Replacements in an antibody Fv against a MoaD/ThiS family protein

The target is a MoaD/ThiS family protein from Thermosipho africanus.

Target sequence: MLVKFVGSIKYLLGKSSIEIDFKGENDLFKQISKKLNKEVLIKIDKENKKTFLIINDTQPIKLSVVILNNGENILRKSKIEDGELAIILPVGGG

Starting design: VH: EVQLVESGGGLVKPGGSLKLSCAASGFTFSPPETSWVRQSPEKRLEWVAEVETILGKTYYPDTLTGRFTISRDNAKNTLYLEMTSLRSEDTAMYYCASFYDSGEYWGQGTLVTVSA VL: DIVMTQSPSSLAVSVGEKVTMSCRSSQSLYDSKIRKNYLAWFQQKPGQSPKMLIYWASTRASGVPDRFTGSGSGTDFTLTISSVQAEDLAVYYCKQWYKGYTFGGGTKLEIK

Backbone model:
């Protein structure tokens, strides 16, 4: 799986992309965290239709992001599939 | 090795048009964001345009809106900057730039001279 | 637009000396959500394209020597070169990317 970081988030993580050996969505962010050597989690707020990326550093950073899996927003998917994952901090976040 | 190579610069008269190209090579994956930055003869740096390919968005400074158009041909891995209604103040070295992997890459630049 | 002002416009030092240069923004570049300043420093050697040295005000880009240190927050930022080398002859630019992108006018570093 190719994971892409779009917008200022690539500077927060120090990478524009990483490649992982996808083993299902339950391990996905553990694998991402290991590759980045930095704890990275998601939280989905279904009521408000929002996805948050949480980056644990000295203090947690919580960002409202868009996550696409193979071009489709994960909020509209039943599961994350192998292929591509794009984690996007929309422009105007500054 | 990652490379960005600009081309298409030259001498053009005021009111003219020019289309710049930025060919990218050595990328394992196409960078999702690529931009144009120009440097005047006085060495001032100015951002000109950015394209983001995941959501298909383009961005421009307010001062240049309407005269310049950024685009990408994904099949050729080539970024374009189409410039119209050129003025003497558009004379500059034009660079393409992108953050890829863990670093920021800039091309060598292509010179645009707008002179009567 | 956020205006970026650099000082001095030029300076000359001998190899081994410490150099400090300033960058000021017309608006705060600090984002409290991420606790970061949207400030980068670039080096442009004669005849070359710009190269990123520092981002987030104080984070060195990959391959940048430890002698380059960025500091500051909000509207006031500093680039320090602890012991100047001959290859550091360049113009140094700050850039903000908080709202759009704007560059400072540059500081030219010359070696005596």

Nothing here has been measured: the structures and all effects on binding are a model's predictions.

The first variant makes the replacement L:Y38->L in CDR-L1 (H: and L: mark the binder's heavy and light chains, target residues have no prefix, and each chain is numbered sequentially). The tyrosine only grazes S8 and G94. By the model, this variant is far less likely to bind, so the start remains the working design. No reliable bound arrangement emerges, which such light contacts do not explain; the ring may support neighboring binder residues.

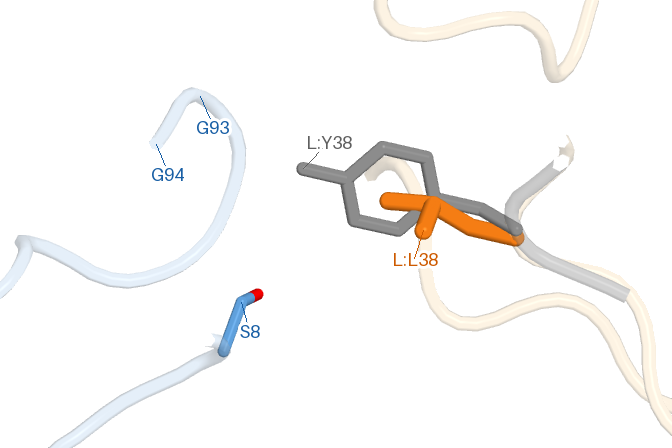
L:Y38->L beside S8, G93 and G94, with the old side chain gray, the new one orange and target residues blue. Throughout, dashed lines are the polar contacts of just the one model drawn; the text goes by what most predictions agree on, which may be fewer bonds.

L:K99->N changes a CDR-L3 lysine that has no lasting contact with the target. The predicted chance of binding stays about the same, and the lysine is kept. Asparagine also fails to engage the target, although nearby L:W97 now rests against Y11.

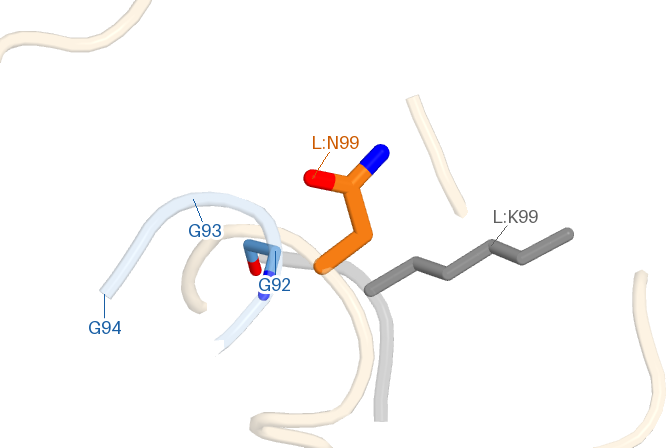
L:K99->N with G92, G93 and G94.

The next variant combines H:L55->Q in CDR-H2, L:I34->L in CDR-L1 and L:Y98->F in CDR-L3. The old leucine lies against I88, the isoleucine against L12, I61 and L63, and the tyrosine brushes G94. The model finds the combination more likely to bind, and it becomes the working design. H:Q55 still meets I88, L:L34 touches its hydrophobic patch only lightly, and L:F98 makes no persistent contact. Elsewhere, H:I54 gains packing with A86 and H:F99 with G14. The interface may settle differently, but no single replacement can take the credit.

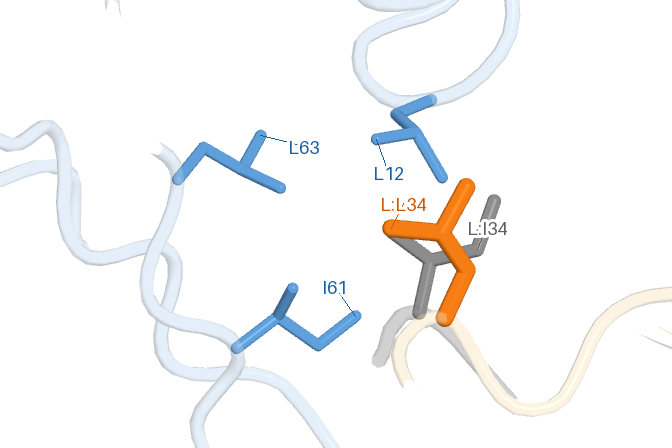
L:I34->L with L12, I61 and L63.

H:F99->V alters the CDR-H3 phenylalanine that sits against K10, Y11 and G14. Binding becomes far less likely in the model, and the phenylalanine stays. The variant cannot be placed confidently on the target. A short, branched valine probably cannot span the surface that the flat ring covers.

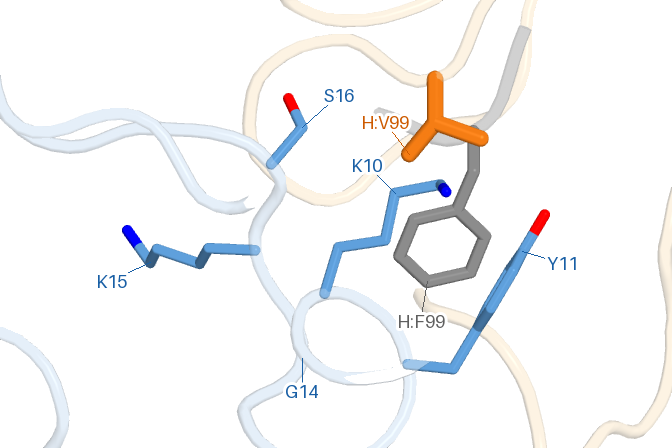
H:F99->V with K10, Y11, G14, K15 and S16.

H:F29->H, H:I54->V and H:Y100->D come together, one in each heavy-chain CDR. The phenylalanine contacts L2, S17 and E19, the isoleucine contacts V6 and A86, and the tyrosine skims S16. This variant is predicted to be less likely to bind and is dropped. Histidine retains L2 and E19, while valine and aspartate keep their predecessors' partners. Despite some new packing elsewhere, H:S102 loses its hydrogen bonds to the G14 backbone and L:Y55 leaves Y11. Those losses may matter, but cannot be assigned to one replacement.

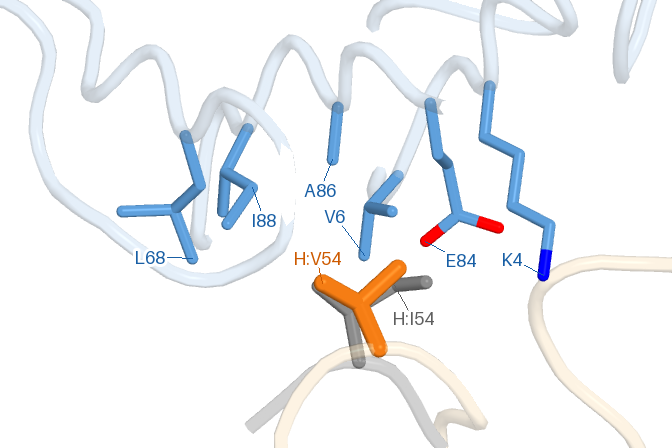
H:I54->V with target residues including V6, A86 and I88.

H:F29->H is then tried alone, at the CDR-H1 position facing L2, S17 and E19. The model sees essentially no change in the likelihood of binding, so the working design stands. Histidine packs against L2 and E19 and hydrogen-bonds to E19, perhaps offsetting the lost S17 contact. The previous setback therefore seems to involve the other replacements or their combination.

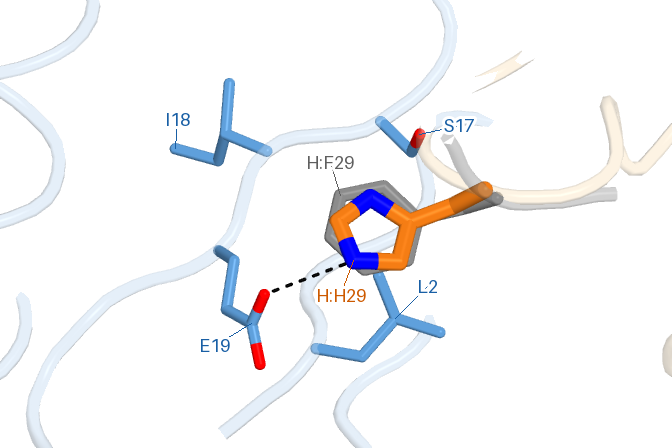
H:F29->H with L2, S17, I18 and E19.

Next door, H:S30->T adds a methyl group to a serine with no regular target partner. The variant is computed to be about as likely to bind and is not adopted. Threonine finds no partner either, and the small shifts in contacts elsewhere appear to have little net effect.

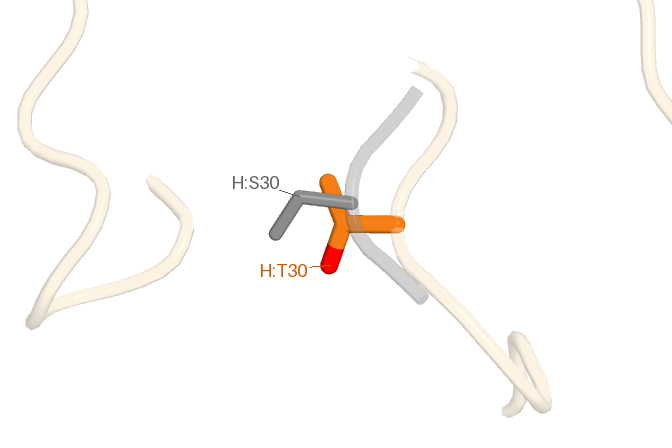
H:S30->T, with no target residue near enough to draw.

H:P32->F replaces the CDR-H1 proline resting on V6. The model rates this variant far less likely to bind, and proline is retained. No dependable complex is found. Phenylalanine may be too bulky for the space, and removing proline's backbone constraint may also reshape the loop.

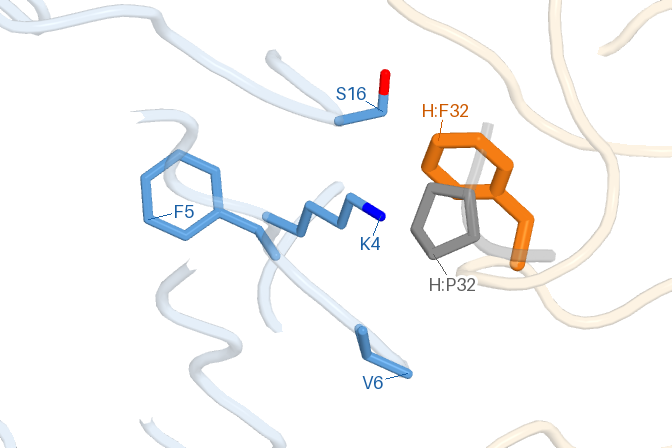
H:P32->F with K4, F5, V6 and S16.

H:I54->W puts tryptophan where isoleucine meets V6 and A86. The predicted likelihood of binding falls sharply, leaving the working design as it is. Tryptophan lies against I88 instead, H:Q55 loses I88, and both H:P32 and H:E52 lose V6. The large ring seems to disrupt a closely fitted hydrophobic patch on the target's strands.

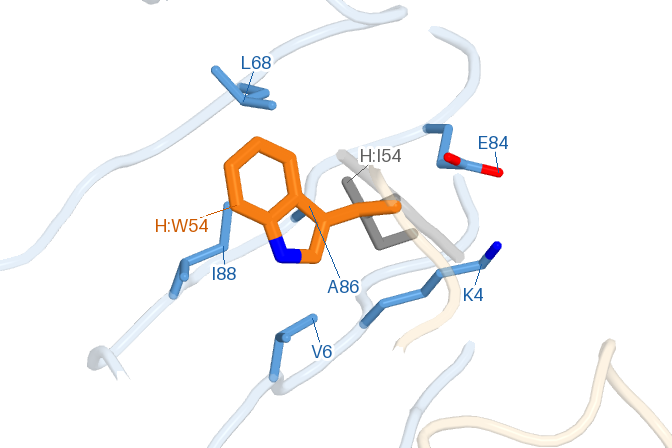
H:I54->W with target residues including V6, L68, A86 and I88.

H:G56->D gives a charged side chain to a CDR-H2 glycine that has no sustained target contact. By the model, the result is more likely to bind, and it is carried forward. Aspartate does not engage the target either, but the H:F99 backbone gains a hydrogen bond to S16. That bond also appears with the neutral H:S30->T, so the contacts do not explain the gain. An effect on loop shape or overall charge is possible.

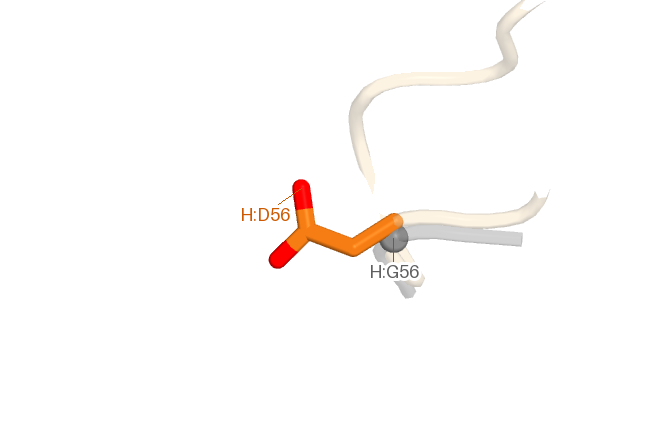
H:G56->D, with no target residue within drawing distance.

Another variant joins H:E52->P and H:Y59->L in CDR-H2 with L:R35->N in CDR-L1. The glutamate rests on V6, and the tyrosine grazes V91. The arginine lies along Q59, hydrogen-bonding to it and to the P60 backbone. Binding is modelled as less likely, and none of these is kept. H:P52 and L:N35 lose steady contact, while H:L59 just reaches V66, L68 and I88. H:S30 and H:T53 form hydrogen bonds to K4, but H:P32 leaves V6 and H:Q55 leaves I88. The new bonds apparently cannot make up for the losses, though each replacement's share is unknown.

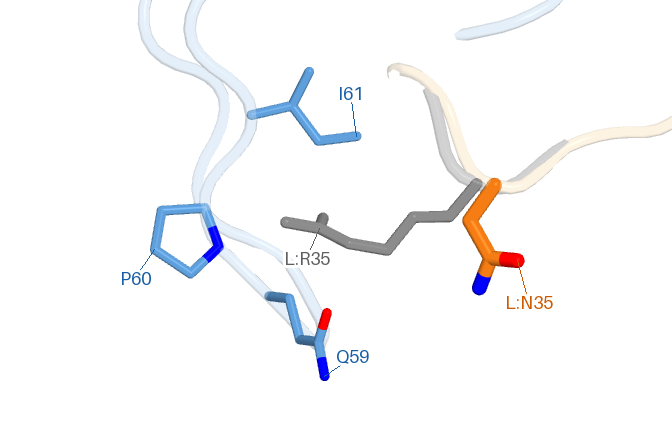
L:R35->N with Q59, P60 and I61.

L:W97->F changes the CDR-L3 tryptophan that leans on Y11. The model judges this variant more likely to bind, making it the working design. Phenylalanine keeps the Y11 contact, and L:Y38 gains a hydrogen bond to S8. The smaller ring plausibly preserves aromatic packing while letting that tyrosine approach its partner.

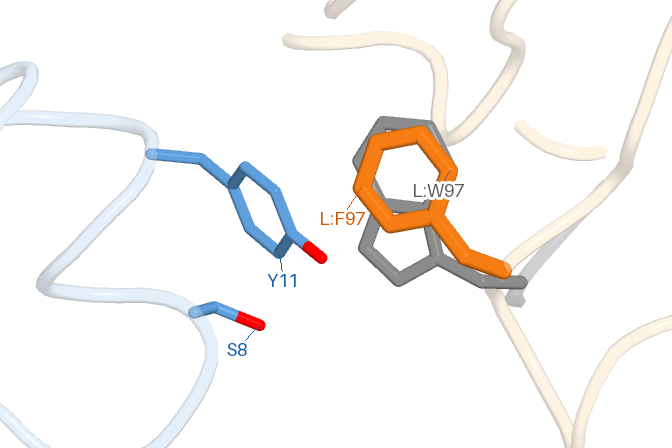
L:W97->F with S8 and Y11.

L:F98->Y restores the starting residue where phenylalanine has no stable target contact. Predicted binding is about as likely as before, and phenylalanine remains. Tyrosine stays clear of the target too, which suggests that the earlier combined gain owes more to H:L55->Q, L:I34->L or both.

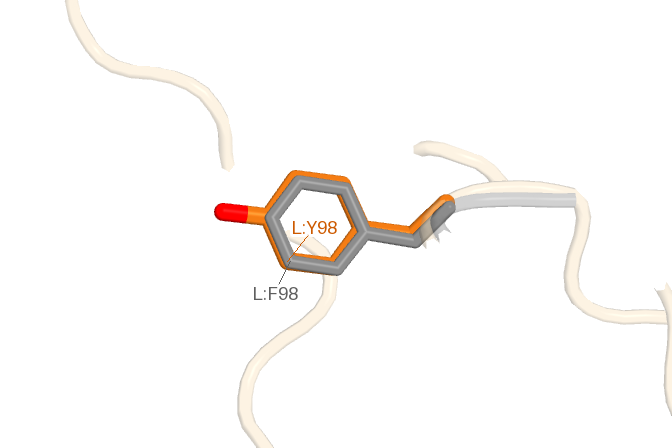
L:F98->Y, with no target residue close enough to show.

H:F29->H returns on the current working design, where phenylalanine still touches L2, S17 and E19. Again the modelled chance of binding hardly moves, and the replacement is left out. Histidine now contacts only L2, and H:P32 loses its packing with K4. This part of the interface seems to tolerate either ring.

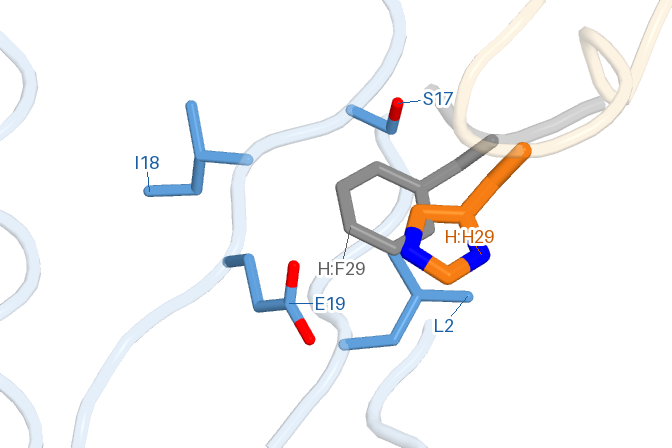
H:F29->H beside L2, S17, I18 and E19.

H:I54->D is combined with H:E104->M in CDR-H3 and L:W56->Y in CDR-L2. The isoleucine contacts A86, and the glutamate brushes Y11. The tryptophan covers Y11 and L12 and hydrogen-bonds to the Y11 backbone. The model finds this variant far less likely to bind, and it is set aside. No convincing bound structure results. Placing a charge against a hydrophobic patch and removing the indole's packing and hydrogen bond are both plausible causes, but the replacements are not tested separately.

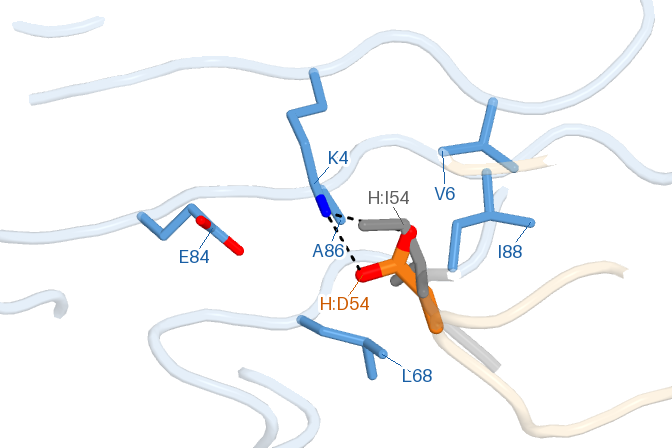
H:I54->D with target residues including V6, E84, A86 and I88.

The best design overall carries H:L55->Q, H:G56->D, L:I34->L, L:W97->F and L:Y98->F. By the model it is far more likely to bind than the start, with moderate confidence in its interface.

Final design: VH: EVQLVESGGGLVKPGGSLKLSCAASGFTFSPPETSWVRQSPEKRLEWVAEVETIQDKTYYPDTLTGRFTISRDNAKNTLYLEMTSLRSEDTAMYYCASFYDSGEYWGQGTLVTVSA VL: DIVMTQSPSSLAVSVGEKVTMSCRSSQSLYDSKLRKNYLAWFQQKPGQSPKMLIYWASTRASGVPDRFTGSGSGTDFTLTISSVQAEDLAVYYCKQFFKGYTFGGGTKLEIK

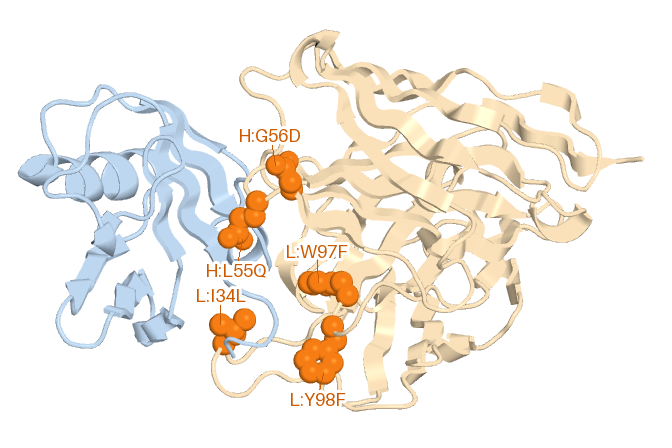
The final complex, with the target pale blue, the binder pale orange and side chains that differ from the start as orange spheres.

The predictions favor a binder that surrounds the target's helical Y11 with aromatic side chains: H:F99, L:Y55, L:W56 and L:F97. Size matters by position, since phenylalanine is preferred to valine at H:99 and to tryptophan at L:97. L:L34 covers the neighboring L12 and L63. On the target's strands, the model favors compact proline at H:32 against V6 and isoleucine at H:54 against A86, with H:E52 on V6 and H:Q55 on I88.

Polar contacts complete the predicted interface. H:E33 and H:D101 form salt bridges with K10 and K15, and H:S102 bonds to the G14 backbone, though these binder positions are never varied. L:Y38 bonds to S8 and L:R35 to Q59. Aspartate is favored at H:56 even without direct contact, while H:29, H:30, L:98 and L:99 tolerate the alternatives tried. The predictions argue against bulky aromatics at H:32 or H:54, against trading the rings of H:F99 or L:Y38 for smaller aliphatic side chains, and, less certainly, against putting a charge at H:54 or giving up L:R35 or L:W56.